Scientist: The target is a thioesterase superfamily protein from Megamonas hypermegale, and the site is mostly beta strands with adjoining loops. The binder is a nanobody, numbered sequentially.

Target: MIKELKTGIIGVAKTIVNEQNTAKAMKSGTLDVFATPCMCALMEEASCSCINAYLDEGCGTVGISLNITHDRPSAIGDEIVATATLIKIEGRKLTFEVQAKDDDKIIGKGTHERFIINNEKFMAKLNK

Starting binder: EVQLVESGGGLVQPGRSLTLSCAASGFTVSENSMGWYRQAPGKQRELVAAILLISTVYADSVKGRFTISRDNAKNSIYLQMNSLRPEDTALYYCAKIDDPSVNIGEVSAVAYWGQGTQVTVSS

Co-folded model of the target and the binder:
């Protein structure tokens, strides 16, 4: 039975801020605060988890845009929760609203676009 | 205490417009997902429109006719309903959507409901 994608479905991903995902560790800054690129990666993870069960076998998605703000810093030891909501479907293009929270406070938000692809065909074109 | 107070409902002819309002207290609308749901006689309550932190989601049946919006200064949300049809007749509820683990359209995602405002489109 093929599951139908619909707007309003949600995906979630979580991480703990540690010495490996700080701005210092990622070389995206000099401080031991949660790295913006790691927040972005967590938001992408949440987006993938939102729609994974709806994809046909052998299909996945690739990220094509990410437009976010990182509005609050987070310290080592904090739990970060990213949530993605599917807000638009345009053929194979999926648009998500993404957000991240530290405790109950929003630390970042924005939009993310992904495109549905056939994994094998996509990699064949890349590897030629 | 969280309260949601809807207004703006009424009796209207097909093709006309109405604006529903929902005044919120006890929380900040700009920091929460909010929605309009409706329940027609004999039907289940269904999502009409939701406003997230930066985006909106609409039921297919109202897309292009209804617009949800937010006024942060008044801590309120609105539903502009254009080109009304008899099928839009329902009790309309303002909702605070709180559960991040439940899909937006599910009524179980809603933490708080208003008391509802009746929209009747007679033909």
């Amino acid at each position: 039975m093929i599951k139908e994608l619909k707007t309003g479905i949600i995906g979630v991903a979580k991480t703990i801020v540690n010495e490996q995902n700080t701005a210092k560790a990622m070389k995206s800054g000099t401080l031991d605060v949660f790295a913006t690129p790691c927040m972005c990666a967590l938001m992408e993870e949440a987006s993938c988890s939102c729609i994974n069960a709806y994809l046909d076998e052998g299909c996945g998605t690739v990220g094509i845009s990410l437009n976010i703000t990182h509005d609050r810093p987070s310290a080592i030891g904090d739990e970060i929760v990213a949530t993605a909501t599917l807000i638009k479907i345009e053929g194979r293009k999926l648009t998500f609203e993404v957000q991240a929270k530290d405790d109950d406070k929003i630390i970042g938000k924005g939009t993310h676009e992904r495109f549905i692809i056939n994994n094998e065909k996509f990699m064949a074109k890349l590897n030629k | 205490e969280v309260q949601l107070v809807e207004s703006g409902g009424g009796l209207v002819q097909p093709g006309r417009s109405l604006t529903l309002s929902c005044a919120a207290s006890g929380f900040t609308v700009s920091e929460n997902s909010m929605g309009w749901y409706r329940q027609a006689p004999g039907k289940q309550r269904e999502l009409v429109a939701a406003i997230l932190l930066i985006s909106t989601v609409y039921a297919d049946s109202v897309k292009g006719r209804f617009t949800i919006s937010r006024d942060n200064a008044k801590n309120s949300i609105y539903l502009q309903m254009n080109s009304l049809r008899p099928e839009d007749t329902a009790l309309y509820y303002c909702a605070k959507i709180d559960d991040p683990s439940v899909n937006i359209g599910e009524v179980s995602a809603v933490a708080y409901w208003g008391q509802g405002t009746q929209v009747t489109v007679s033909s």

Colleague: Every structure and effect on binding here comes from computation, not experiment. Each trial mutates the template, the best design so far.

Scientist: True or false: Gly105Asn changes binding very little.

Colleague: False; predicted binding improves greatly. This CDR3 glycine has no stable contact, whereas asparagine rests against target Lys6 and hydrogen-bonds to the Thr7 backbone, probably anchoring the loop. Binder Val102 also replaces Asn103 in bonding to the backbone of target Ile10. The mutation is kept.

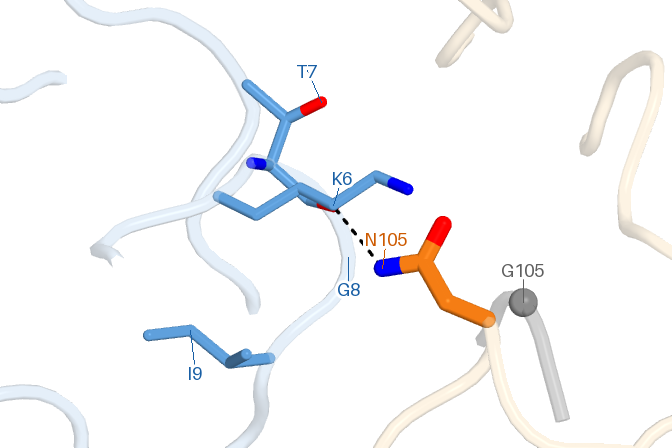
Gly105Asn near target Lys6 and Thr7, with the old residue gray, the new one orange and target residues blue. Each close-up shows one of several predicted models, with close polar atoms joined by dashes; only those that persist from model to model count as bonds in the text.

Scientist: Does the Leu52Ala/Ile54His variant lose affinity?

Colleague: Yes, a large loss is predicted. In the template's CDR2, Leu52 touches target Thr85 and Glu97, while Ile54 meets target Glu97, Lys109 and Gly110. The variant cannot be placed reliably, so lost nonpolar packing is only a guess.

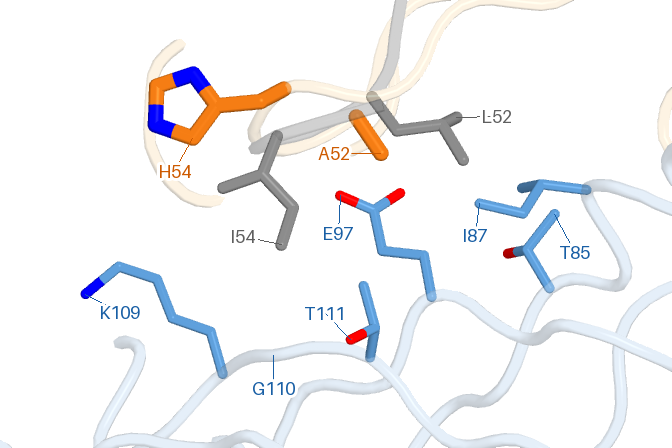
Leu52Ala/Ile54His near target Thr85, Glu97 and Lys109.

Scientist: Does Leu53His weaken binding?

Colleague: Yes, it is predicted to. Histidine keeps this CDR2 position's backbone bond to target Glu97 and contact with Ile106, but loses target Gln99 and Lys109. A flat, polar ring may fit less well. Binder Val102 also loses its backbone bond.

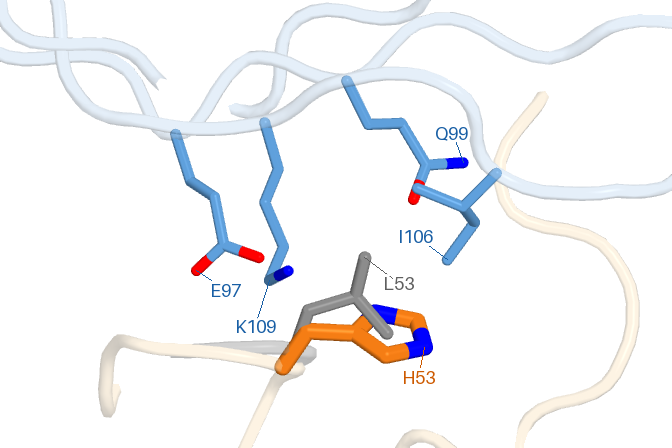
Leu53His near target Gln99, Ile106 and Lys109.

Scientist: Does Leu53Ile/Pro100Glu help or hurt?

Colleague: It helps predicted binding and becomes the template. Ile53 keeps leucine's contacts except target Gln99. In CDR3, proline only grazes target Val12 and Thr83, whereas glutamate lies against Val12 and forms a salt bridge with Lys14. Binder Glu31 gains bonds to target Arg72, Lys101 and Ile106, although binder Val57 and Asn105 lose packing. Neither mutation can be credited alone.

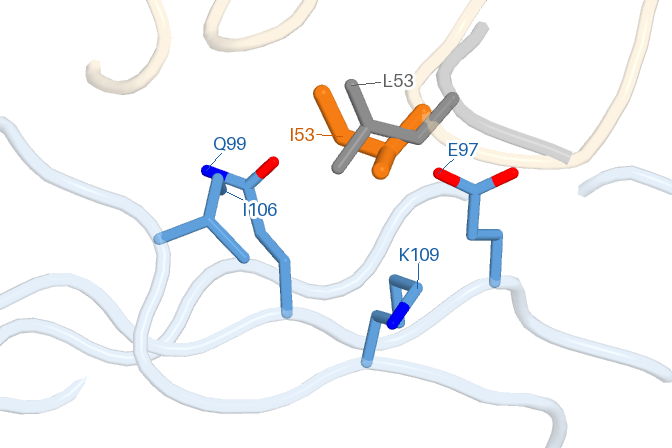
Leu53Ile near target Gln99, Ile106 and Lys109.

Scientist: Predict the effect of Ile53Lys on complex formation.

Colleague: It is predicted to be strongly disfavoured. No reliable arrangement emerges, but a positive charge plausibly suits neither target Ile106 nor Lys109, which isoleucine touches.

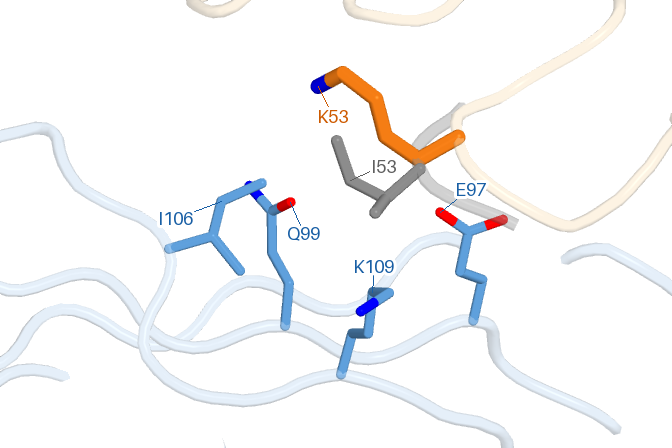
Ile53Lys near target Ile106 and Lys109.

Scientist: True or false: Asp99Gln/Glu100Met changes binding very little.

Colleague: True, as modelled, so the template stays. Binder Asp99, in CDR3, hydrogen-bonds to target Gln99 and pairs with Lys101, but sits near the target's like-charged Asp104. Glutamine simply touches Lys101, and methionine lies against target Val12 and Lys14. Packing and reduced repulsion may offset the lost salt bridges.

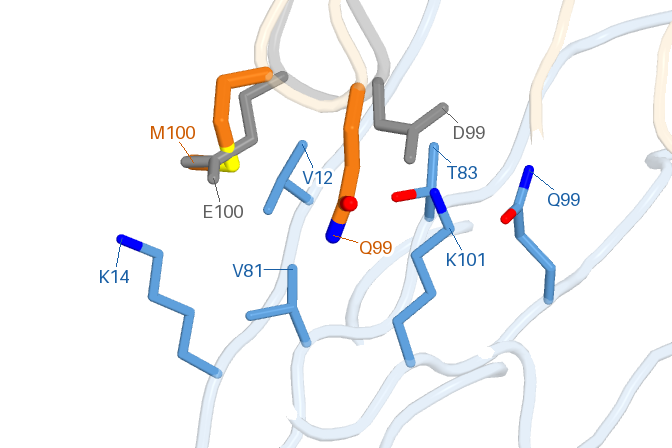
Asp99Gln/Glu100Met near target Val12, Lys14 and Lys101.

Scientist: Does Ile53Arg/Glu100Val lose affinity?

Colleague: Yes, predicted affinity falls sharply. Arginine keeps isoleucine's contacts but brings positive charge beside target Lys109. Valine loses glutamate's hold on target Val12 and Lys14, and binder Glu31 loses its recently gained bonds. Either mutation could be responsible.

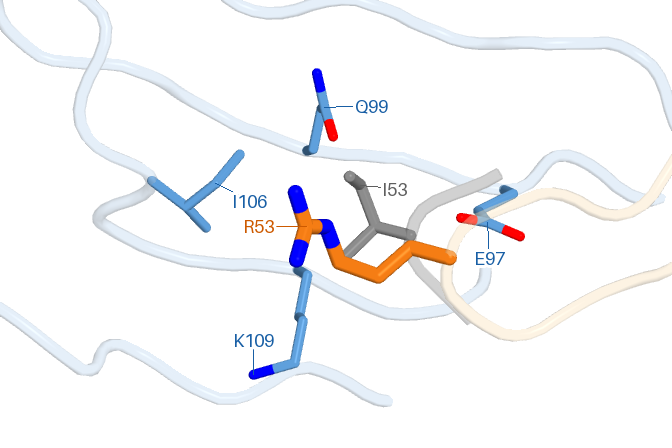
Ile53Arg near target Glu97, Ile106 and Lys109.

Scientist: Does Ile54Leu/Ile104Lys weaken binding?

Colleague: Yes, greatly, in the prediction. Leu54 preserves the old contacts. In CDR3, Ile104 pairs backbones with target Gly8 and nestles against Gly8 and Ile10, whereas lysine merely brushes target Tyr54, and the binder shifts. That makes lysine the likelier cause, though this trial cannot separate them.

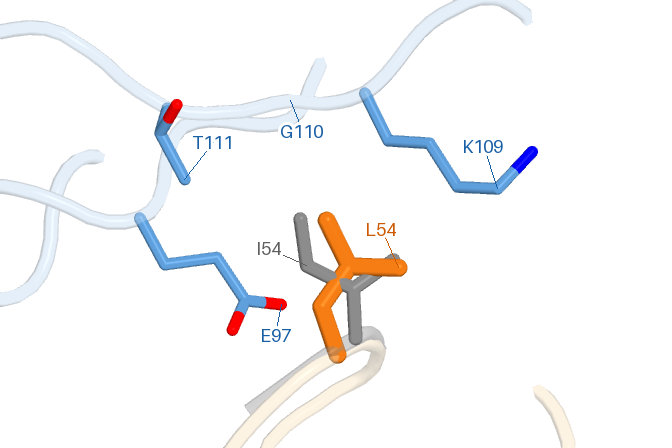
Ile54Leu near target Glu97, Lys109 and Gly110.

Scientist: Does Ser33Phe/Asn103Asp help or hurt?

Colleague: It helps computed binding, and both mutations are carried forward. Serine in CDR1 makes no lasting contact, while phenylalanine reaches target Thr83 and Gln99. Position 103 in CDR3 touches target Ile9 either way. Binder Glu100 gains contact with target Val81, while binder Glu31 and Asn32 lose hydrogen bonds. The ring may fill a gap, but its contribution is not isolated.

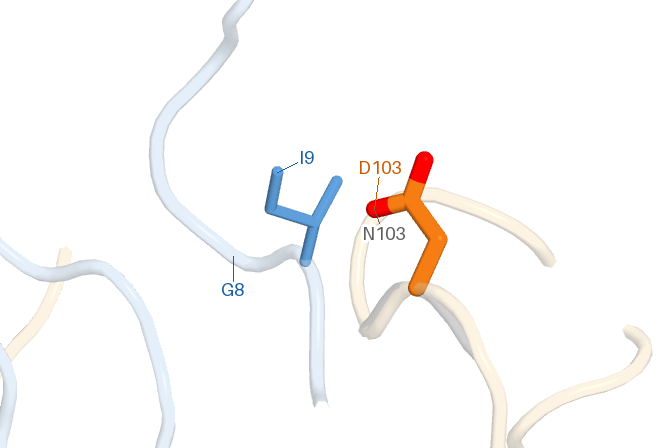
Asn103Asp near target Gly8 and Ile9.

Scientist: Predict what Leu52His does to complex formation.

Colleague: It is expected to be strongly disfavoured. Histidine gains a hydrogen bond to target Glu97 but loses leucine's contact with Thr85, and binder Phe33, Asp99 and Glu100 each give up an existing contact. A polar bond apparently cannot replace leucine's fit.

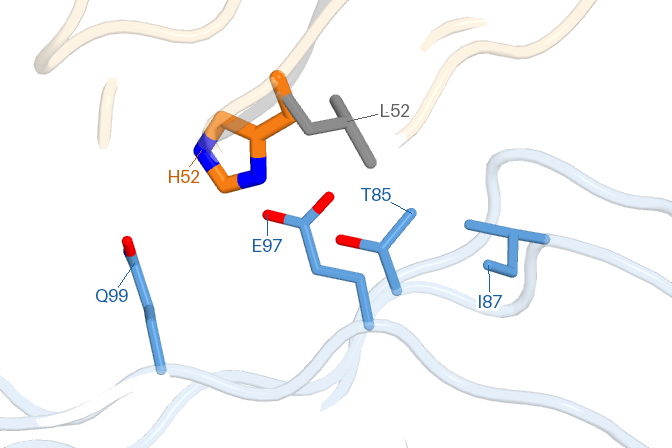
Leu52His near target Thr85 and Glu97.

Scientist: True or false: Asp103Met changes binding very little.

Colleague: False; predicted binding deteriorates. Methionine still touches target Ile9 and adds Lys6, and binder Glu31 regains hydrogen bonds, so the contacts do not explain the decline.

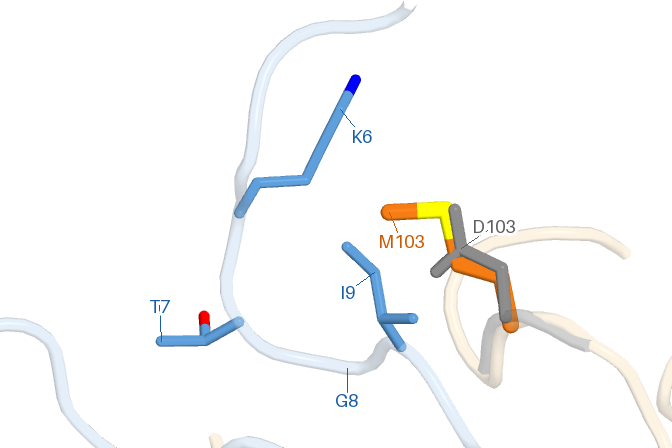
Asp103Met near target Lys6 and Ile9.

Scientist: Does Phe33Tyr/Glu100Leu lose affinity?

Colleague: No, predicted affinity is roughly preserved, and the template stays. Tyrosine trades target Thr83 and Gln99 for packing and a hydrogen bond with Thr85. Leucine keeps target Val12 but loses Val81 and the Lys14 salt bridge, again suggesting that this charge pair is replaceable.

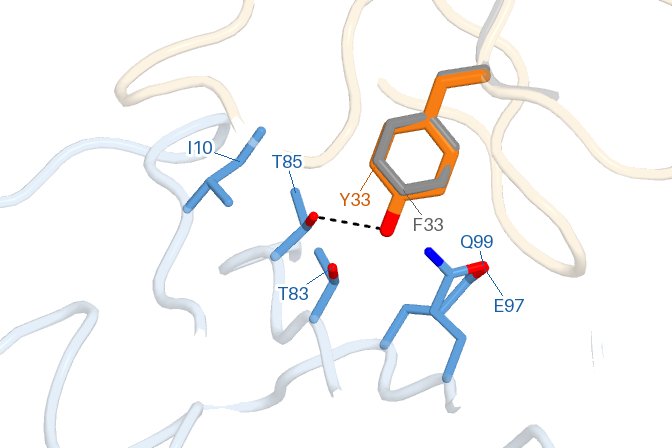
Phe33Tyr near target Thr83, Thr85 and Gln99.

Scientist: Does Ile54Thr weaken binding?

Colleague: No, modelled binding looks about the same, and isoleucine stays. Threonine keeps the backbone bond to target Glu97 and contact with Lys109. An added hydrogen bond to Glu97 may compensate for lost packing there and on target Gly110.

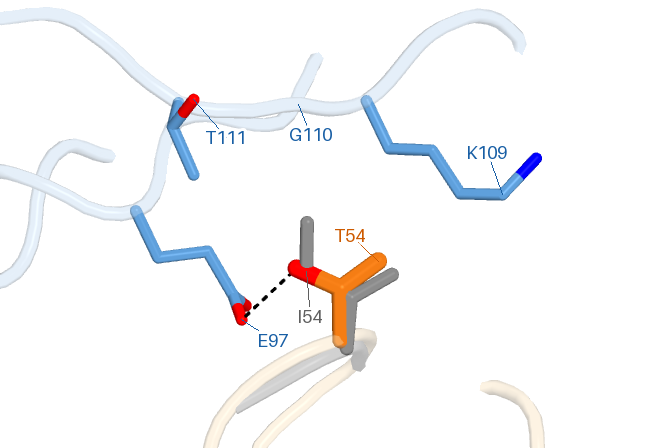
Ile54Thr near target Glu97, Lys109 and Gly110.

Scientist: Does Phe33Ser/Ser101Val help or hurt?

Colleague: It hurts predicted binding badly. Serine loses the ring's contacts with target Thr83 and Gln99, while position 101 in CDR3 only skims target Ile10 either way. Binder Asp99 also loses hydrogen bonds, and Glu100 leaves target Val12. Removing the ring seems the likelier cause, but valine may contribute.

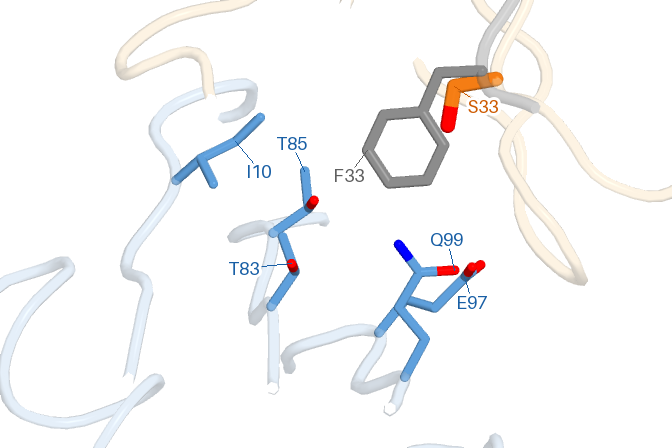
Phe33Ser near target Thr83 and Gln99.

Scientist: Predict the effect of Ile104Lys alone.

Colleague: Complex formation is predicted to be strongly disfavoured. Lysine keeps the backbone bond to target Gly8 and contact with Ile10, but no longer fits against Gly8, and binder Glu100 loses target Val12. This spot seems to prefer a branched, nonpolar side chain to a flexible, charged one.

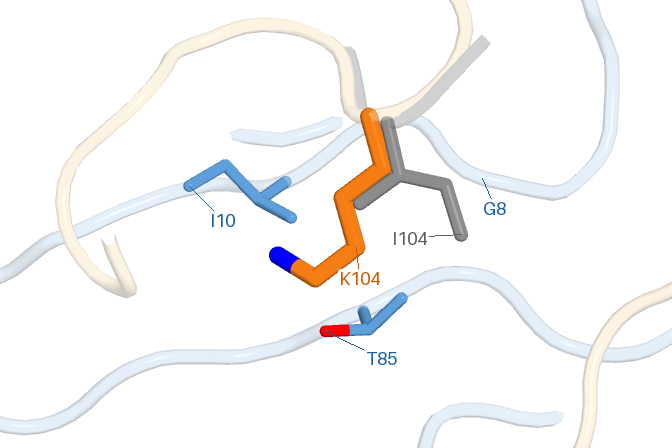
Ile104Lys near target Gly8 and Ile10.

Scientist: Which design ranks best overall?

Colleague: The one carrying Ser33Phe/Leu53Ile/Pro100Glu/Asn103Asp/Gly105Asn. Its predicted binding is far better than the starting design's, and its interface is modelled with confidence.

Final binder: EVQLVESGGGLVQPGRSLTLSCAASGFTVSENFMGWYRQAPGKQRELVAAILIISTVYADSVKGRFTISRDNAKNSIYLQMNSLRPEDTALYYCAKIDDESVDINEVSAVAYWGQGTQVTVSS

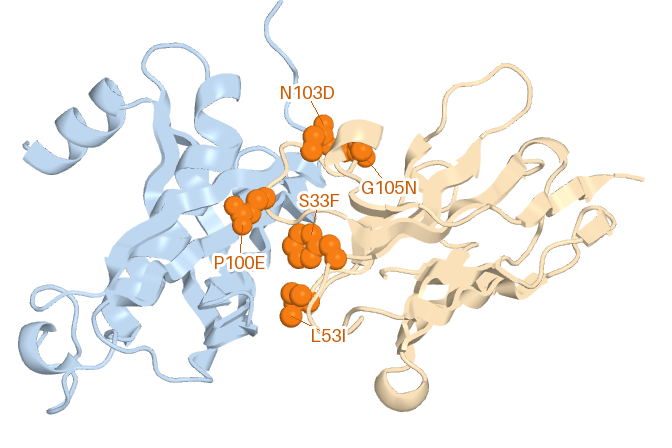
The final complex, with the target pale blue, the binder pale orange and side chains that differ from the start as orange spheres.

Scientist: What does this target want from a binder?

Colleague: The predictions favour backbone hydrogen bonds surrounded by nonpolar packing. CDR2 gathers around target Glu97, with leucine at binder position 52, an aliphatic residue at 53, isoleucine or threonine at 54, and hydrogen bonds from Ser55. In CDR3, Val102, a nonpolar Ile104 and Asn105 bond to the target backbone at Ile10, Gly8 and Thr7, and Asn105 gives the clearest individual gain.

Paired mutations suggest an aromatic ring at binder position 33, while the salt bridges at 99 and 100 look replaceable. Aspartate is preferred to methionine at 103. The predictions argue against histidine at 52 or 53 and positive charge at 53 or 104.